Single substitutions in a nanobody designed against NUDT7

The target is a Lentibacillus protein annotated as the peroxisomal coenzyme A diphosphatase NUDT7, and the sequence used may represent one domain of it.

Target sequence: MLRAEELIKRVDQHSPSLLGKEHYREYGILIPLIMVKGEIHLLFEVRAMNMRSQPGDVCFPGGRMEDGDINPEACAVRETCEEIGLTPSQIHNIHKLGHVISEGRIIHLFTGFIPSEDPLNPDPGEVDHVFTAPLDYFMTTTPERYQVGFRAIPEKDFPLDLIQGGENYNWQKRYIEELFFKYEDKVIWGLTAYLITRLINIVKP

The binder is a nanobody (VHH) of 114 residues, numbered sequentially along its chain rather than by an antibody scheme.

Starting design: QVQLVESGGGLVQAGGSLRLSCAASGSISDIYYTGWYRQAPGKQRELVAAIFNDGRTDYADSVKGRFTLSRDNAKNTVYLQMNSLKPEDTAVYYCNVLYKKIYWGQGTQVTVSS

Computed backbone of the complex, before any changes:
């Protein structure tokens, strides 16, 4: 049996943190910035068509944190280097913008400048190809907005008799907003579009 | 291709010292960081210390003040000086580096007897 003074001591020694953080998948994502003809462009990947998730989707370099990643910046750097064929010293002015919480994920978001003269070497196992789009396009374009609705589907034999309301329990519907940017023949949506809006919010005058 | 070789492990009595080395093969000037990790039997691997390309260092609380990192860029080698060793420091020590991707060494055993 835990005594009050022992409880207080243990709680006092605890540093405040995100409780339940271990249930989130943590990611590092870097938005690569590249100078093209004197203008700032964002560099995007089109995911390889043989990938298990989101084949052919437009994304930024990034991925899930691994045991060897010292911190989220290291994860974002590692994934960028693996996916587009850079060394760490080729990524300049790395800044953390913050983190985004999305659908069970904590996404640590960074920007960094990459060289415009050196050829990239995308990993064909993860990247079909890369392309760039001007930052100014995103700063001057309102993305199209759509809603995606979700409803709860309890498992078979969910114990409805243990909750107030029973079988009449009101499972609140939930919606998320999906944003779409259309640039040339590319459609940029989902998390990638959302991250762009976070960057635009920070850099707009 | 990068290969890492750890060395300097061994058996030491409590209060003693060891210096671990993590030597990277090849011409790799763009290592982002070198990290030292340890794994005791039945436990998860944990970060002990790290040194970044800009000279920043980070240490686990359990080793601050006792362990010190240093780097010899000419030899592509990072050293972990471990002083005031305790039995709870007993583990296999691994290094890793980030250079385009993460590379791991095979580990070196450190055993601290009481």

The site on the target includes an acidic loop from E66 to N71, which carries G68 and the hydrophobic I70. Next comes a helical face formed by E73, A74, V77, R78, C81 and E82. Beyond it lie loop residues G85 to T87, the helical P88 and S89, and loop residues I91 and I94.

All structures and binding outcomes here are computational estimates, and none has been measured. Each variant makes one substitution in the running best, initially the starting design, and is compared with it.

Variant 1. L98T changes a binder CDR3 leucine that rests against V77 and R78 on the target helix. Predicted affinity is essentially unchanged, and the starting design remains the running best. The shorter threonine keeps R78 but no longer reaches V77. Elsewhere, binder D30 and Y99 gain contact with target P88 and binder K100 with target C81, while binder K101 leaves target E82. These gains and losses may roughly cancel.

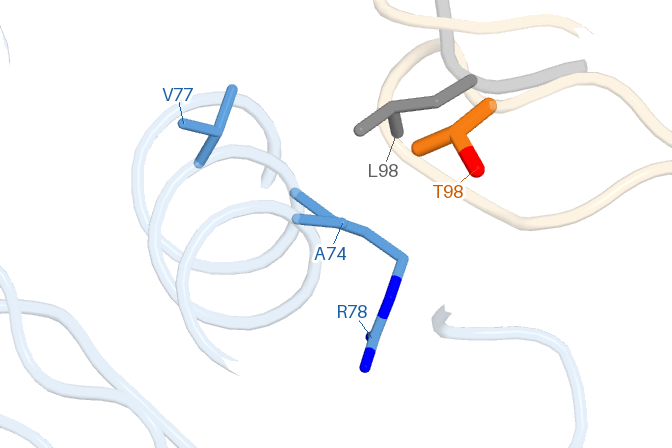
L98T beside target A74, V77 and R78, with the old side chain in gray, the new one in orange and target residues in blue. The close-ups each come from a single predicted structure, whose polar contacts are dashed; some don't hold up in repeat predictions, and the text doesn't count them.

Variant 2. F52I replaces a binder CDR2 phenylalanine that lies against target I70. The variant is predicted to bind more tightly and becomes the running best. Isoleucine touches the same target residue, so the contacts alone do not explain the gain. One possibility is that a compact aliphatic side chain fits against I70 more comfortably than a flat ring.

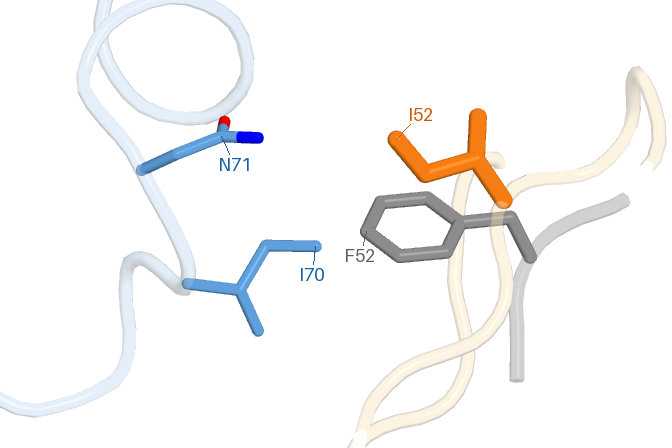
F52I with target I70 and N71.

Variant 3. L98T is now applied to the F52I design, where the binder leucine still touches target V77 and R78. The calculation disfavors it, and it is not carried forward. Threonine again retains only R78. Binder Y99 gains target P88, and binder K100 trades target T87 for C81. The loss at T87 may tip the balance, although the contacts differ little from those of variant 1.

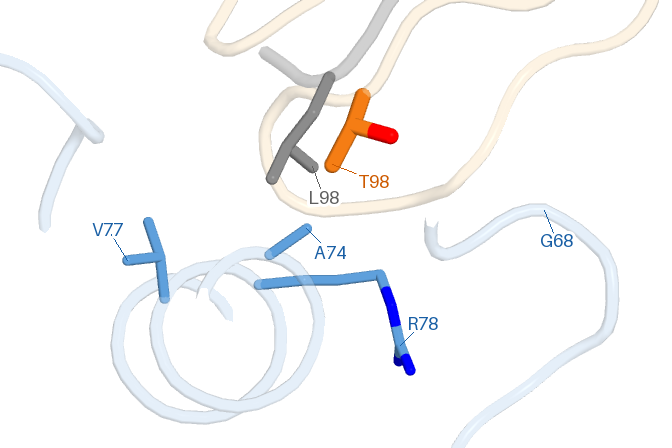
L98T with target G68, A74, V77 and R78.

Variant 4. A50I enlarges a binder CDR2 alanine that also touches target I70. Predicted affinity falls sharply, and the substitution is discarded. The model finds no reliable placement for the binder, so new contacts cannot be assigned. Because even a methyl group reaches I70 from here, a larger, branched side chain probably crowds it despite being suitably hydrophobic.

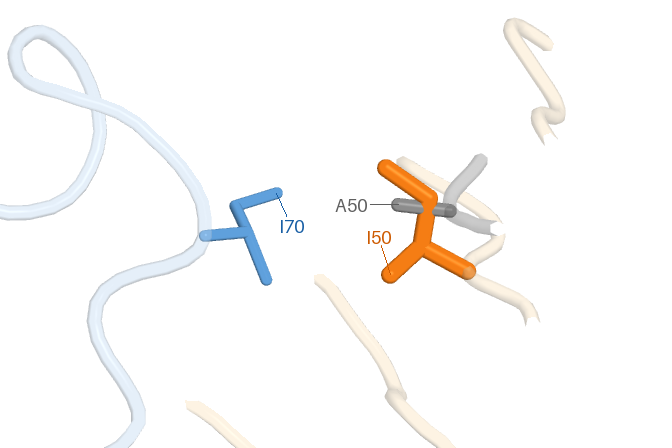
A50I with target I70.

Variant 5. L98K puts a lysine in place of the binder CDR3 leucine that contacts target V77 and R78. By the model, this variant is much less likely to bind, and the running best is unchanged. Its position on the target is uncertain. A long, positively charged side chain plausibly suits neither the nonpolar V77 nor the like-charged R78, a problem the small, neutral threonine would not have.

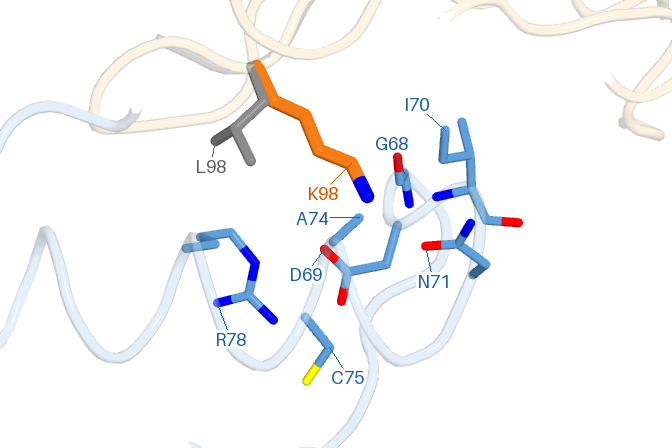
L98K, with the variant laid onto the earlier design's pose, near target G68 to N71, A74, C75 and R78.

Variant 6. Y33R changes a binder CDR1 tyrosine that hydrogen bonds to the backbone of target G68 and lies against I70 and A74. The result is a far poorer predicted binder and is set aside. No dependable complex emerges. Although the surrounding target surface is acidic, the immediate partners are uncharged, and arginine probably cannot replace a ring that covers nonpolar surface while holding a hydroxyl in position.

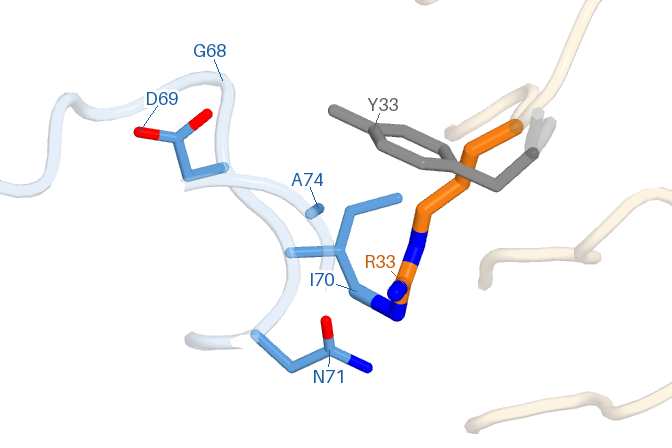
Y33R with target G68, D69, I70, N71 and A74.

Variant 7. S29G removes the side chain of a binder CDR1 serine that only grazes target S89. The calculation neither favors nor disfavors the change, so serine is retained. Glycine makes no consistent contact with the target. The position appears to lie at the rim of the interface, where the side chain contributes little.

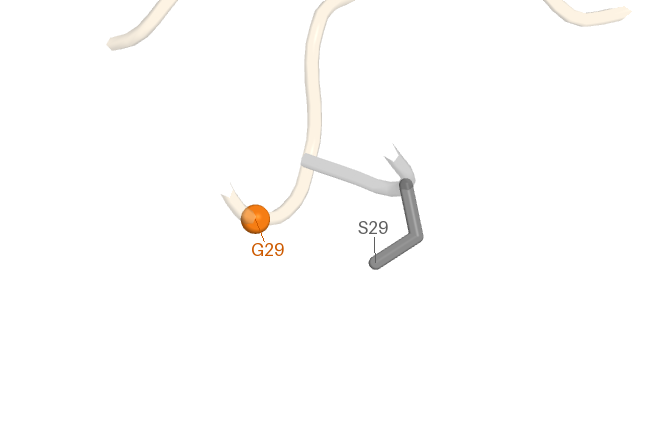
S29G, with the old binder laid onto the new pose and no target residue close enough to be drawn.

Variant 8. R56V replaces a binder CDR2 arginine that forms a salt bridge with target E73 in the running best. The variant is predicted to bind more weakly and is not kept. Valine, short and uncharged, has no lasting contact with the target. Loss of the charge pair is the likely cause.

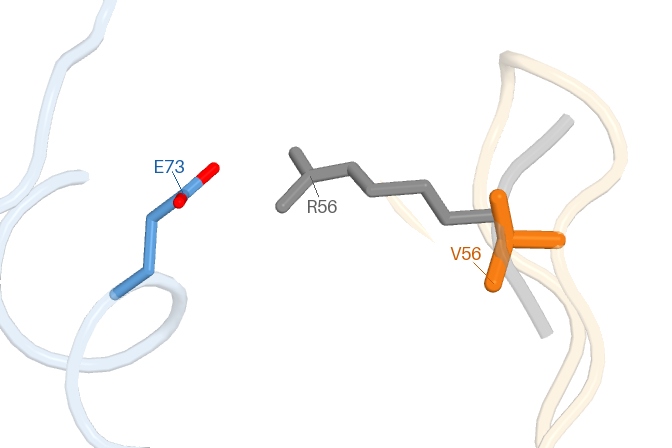
R56V with target E73.

Variant 9. Y32D changes a binder CDR1 tyrosine that hydrogen bonds to target E73 and lies against E73, A74, V77 and P88. The calculation strongly disfavors it, leaving the F52I design as the running best. The binder cannot be positioned with confidence. Aspartate is probably too short and polar to cover this largely nonpolar patch, and it would bring a negative charge close to E73.

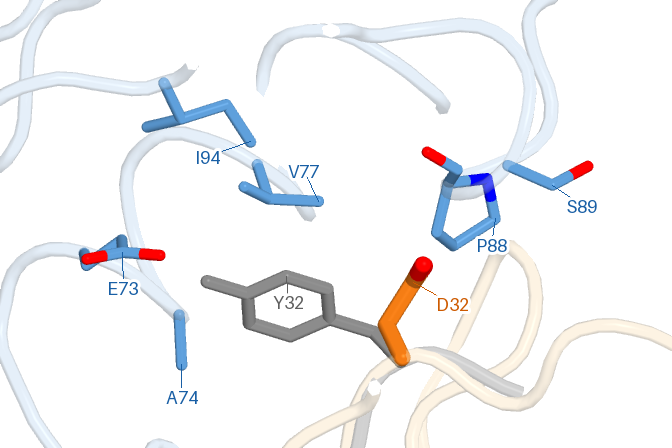
Y32D, with the variant laid onto the earlier design's pose, near target E73, A74, V77, P88, S89 and I94.

Variant 10. N96S shortens a binder CDR3 asparagine that hydrogen bonds to the backbone of target G68. Predicted affinity stays about level, and the asparagine is kept. Serine does not hold a contact with the target, while binder L98 gains one with target A74. Either the hydrogen bond is worth little or the added nonpolar contact compensates for it.

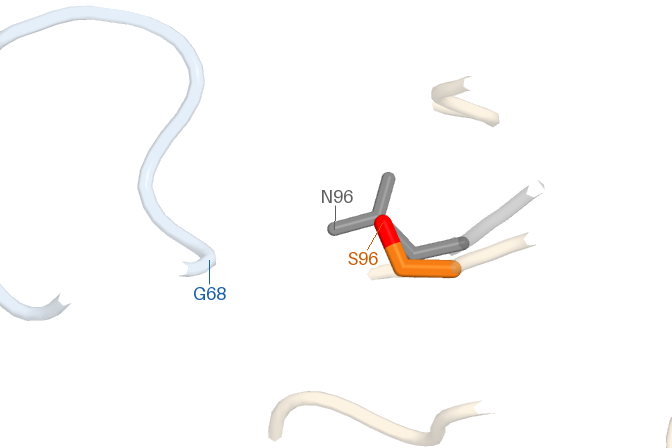
N96S with target G68.

Variant 11. N96Y places an aromatic ring at the same binder position, in place of the asparagine bonded to target G68. This variant is far less likely to bind, by the model, and is dropped. It yields no trustworthy binding geometry. Since serine is tolerated without the hydrogen bond, the likelier cause is bulk, with too little room for tyrosine against the target loop.

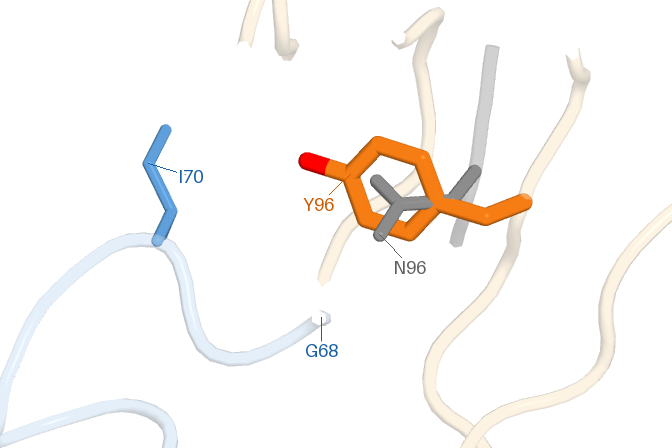
N96Y with target G68 and I70.

Variant 12. Y32F removes the hydroxyl from the binder CDR1 tyrosine, which hydrogen bonds to target E73 and also contacts A74, V77 and P88. Predicted affinity rises, and Y32F/F52I becomes the running best. Phenylalanine gives up the hydrogen bond but still lies against E73, A74, V77 and P88. Together with Y32D, this suggests that the ring is what matters. The hydroxyl may cost more to withdraw from water than its bond returns.

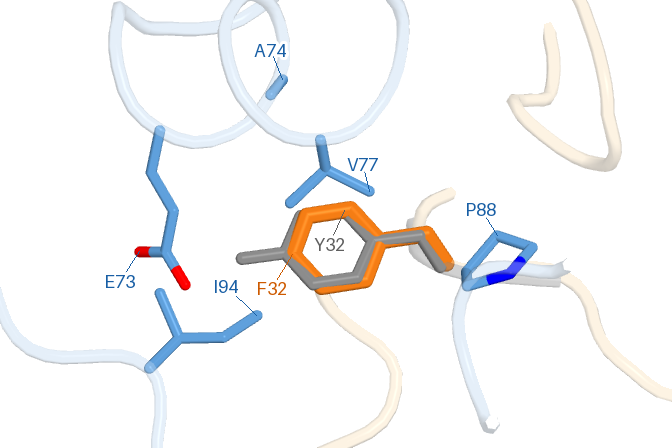
Y32F with target E73, A74, V77, P88 and I94.

Variant 13. N96Y is introduced into Y32F/F52I, where the binder asparagine still bonds to the backbone of target G68. The variant is predicted to bind much more weakly and is not adopted. As before, the model cannot settle on a complex. The same result in both backgrounds supports a size limit at this position.

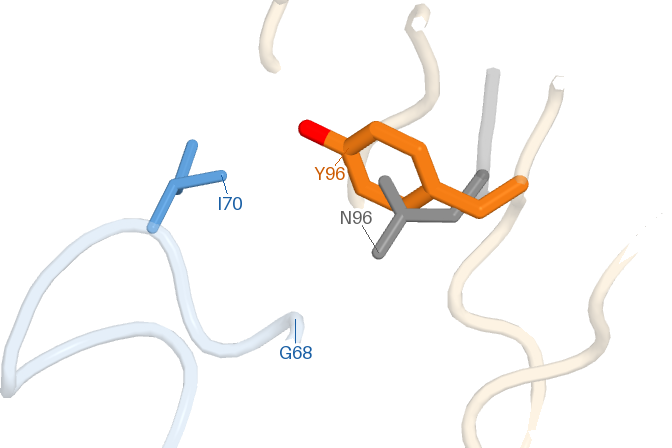
N96Y in the Y32F/F52I design, with target G68 and I70.

Variant 14. D30N turns a binder CDR1 aspartate into its neutral amide. The aspartate sits against target S89 and hydrogen bonds to both its backbone and its side chain. Predicted affinity falls steeply, so the aspartate stays. The variant has no well-defined position on the target. Because asparagine is nearly the same size, the result points to the carboxylate, whose charged oxygens are strong acceptors for a backbone NH and a serine hydroxyl.

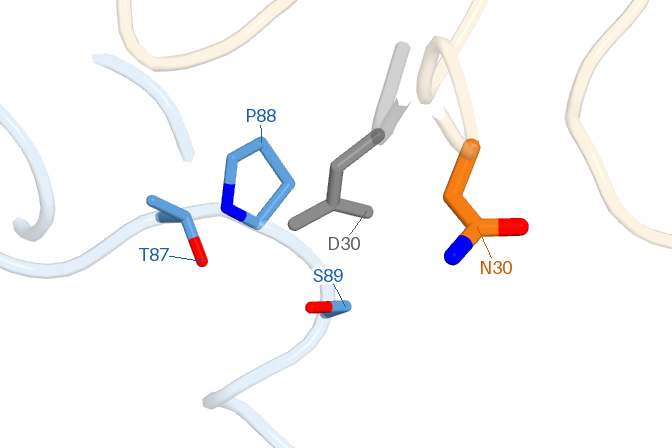
D30N, with the variant laid onto the earlier design's pose, near target T87, P88 and S89.

Variant 15. D30S puts a small hydroxyl side chain in place of the same binder aspartate, which is hydrogen bonded to target S89. It is heavily disfavored by the calculation, and Y32F/F52I remains the running best. The predicted complex is too uncertain to interpret. Serine lacks both the charge and the reach of aspartate. With D30N, this suggests that a general capacity for hydrogen bonding is not enough here.

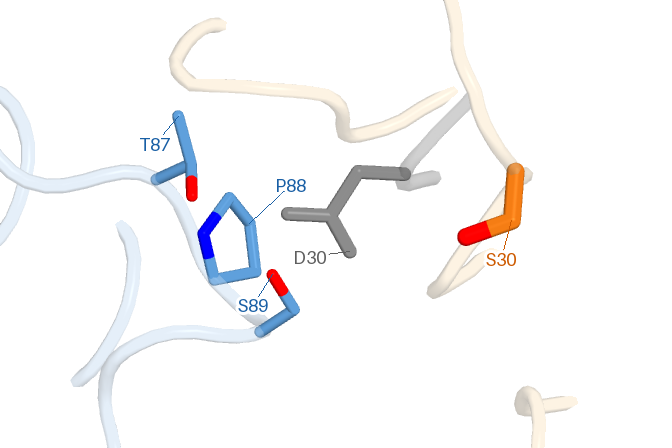
D30S, with the variant laid onto the earlier design's pose, near target T87, P88 and S89.

Variant 16. L98T is made in Y32F/F52I, again replacing the binder leucine that touches target V77 and R78. This variant is a better predicted binder, and Y32F/F52I/L98T becomes the running best. Threonine contacts A74 and R78, and CDR1 shifts on the target. Binder F32 leaves E73, A74 and V77 for S89, while binder Y33 comes against E73 and hydrogen bonds to it. The smaller residue may permit this arrangement once position 32 lacks the hydroxyl that bonded to E73. That would fit the absence of any benefit from L98T in the designs that still have Y32.

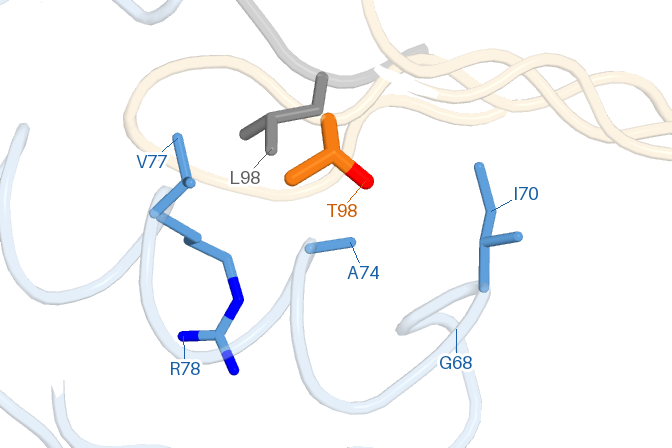
L98T in the Y32F/F52I design, with target G68, I70, A74, V77 and R78.

Variant 17. Y99D replaces a binder CDR3 tyrosine that lies against target T87 and P88. The model makes this variant much less likely to bind, and it is not retained. Aspartate keeps P88 but loses T87. CDR1 also moves, as binder F32 exchanges target S89 for V77 and P88, and binder Y33 exchanges V77 and P88 for I70. The tyrosine ring probably covers this uncharged surface and steadies the neighboring CDR1 in a way a short carboxylate cannot.

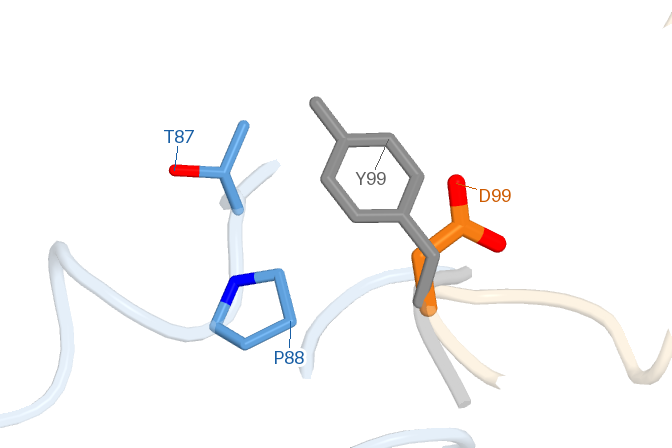
Y99D with target T87 and P88.

The best design overall is variant 16, which carries Y32F/F52I/L98T. It is a far better predicted binder than the starting design, although confidence in its modelled interface is only moderate.

Final design: QVQLVESGGGLVQAGGSLRLSCAASGSISDIFYTGWYRQAPGKQRELVAAIINDGRTDYADSVKGRFTLSRDNAKNTVYLQMNSLKPEDTAVYYCNVTYKKIYWGQGTQVTVSS

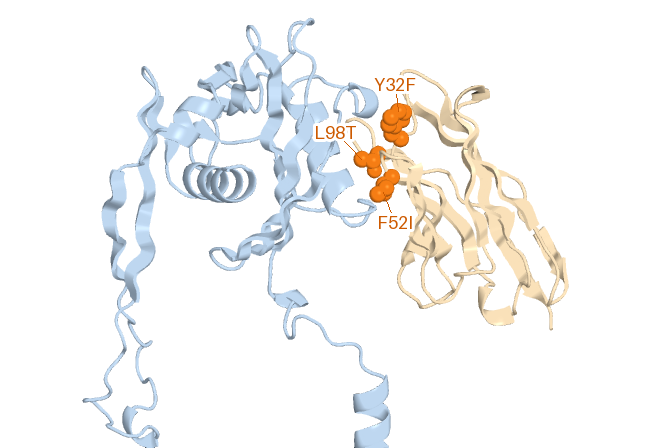
The whole final complex, with the target in pale blue, the binder in pale orange and the side chains that differ from the start as orange spheres.

Against this target, the predictions favor a binder that covers the nonpolar surface at A74, V77 and P88 and makes polar contacts on either side of it. Binder position 30 calls for aspartate to hydrogen bond with target S89. Aromatic side chains are favored at binder positions 32, 33 and 99. In the final model, F32 touches target S89, Y33 bonds to E73 and covers A74, V77 and P88, and Y99 lies against T87 and P88. Threonine is preferred at binder position 98, beside target A74 and R78, but only in the background containing F32.

At the target loop, the predictions favor modest side chains: alanine at binder position 50 against I70, isoleucine over phenylalanine at 52, and asparagine or serine at 96 near G68. Arginine is preferred to valine at 56, although neither R56 nor I52 is among the final model's contacts. Binder Y37, K100, I102 and W104 also touch the target, at G68 and its neighbors and at R78, C81 and E82, but are untested. The changes to avoid, by the calculation, are added bulk at binder positions 50 and 96, a neutral residue at 30, lysine at 98, and the charged replacements tried for the rings at 32, 33 and 99.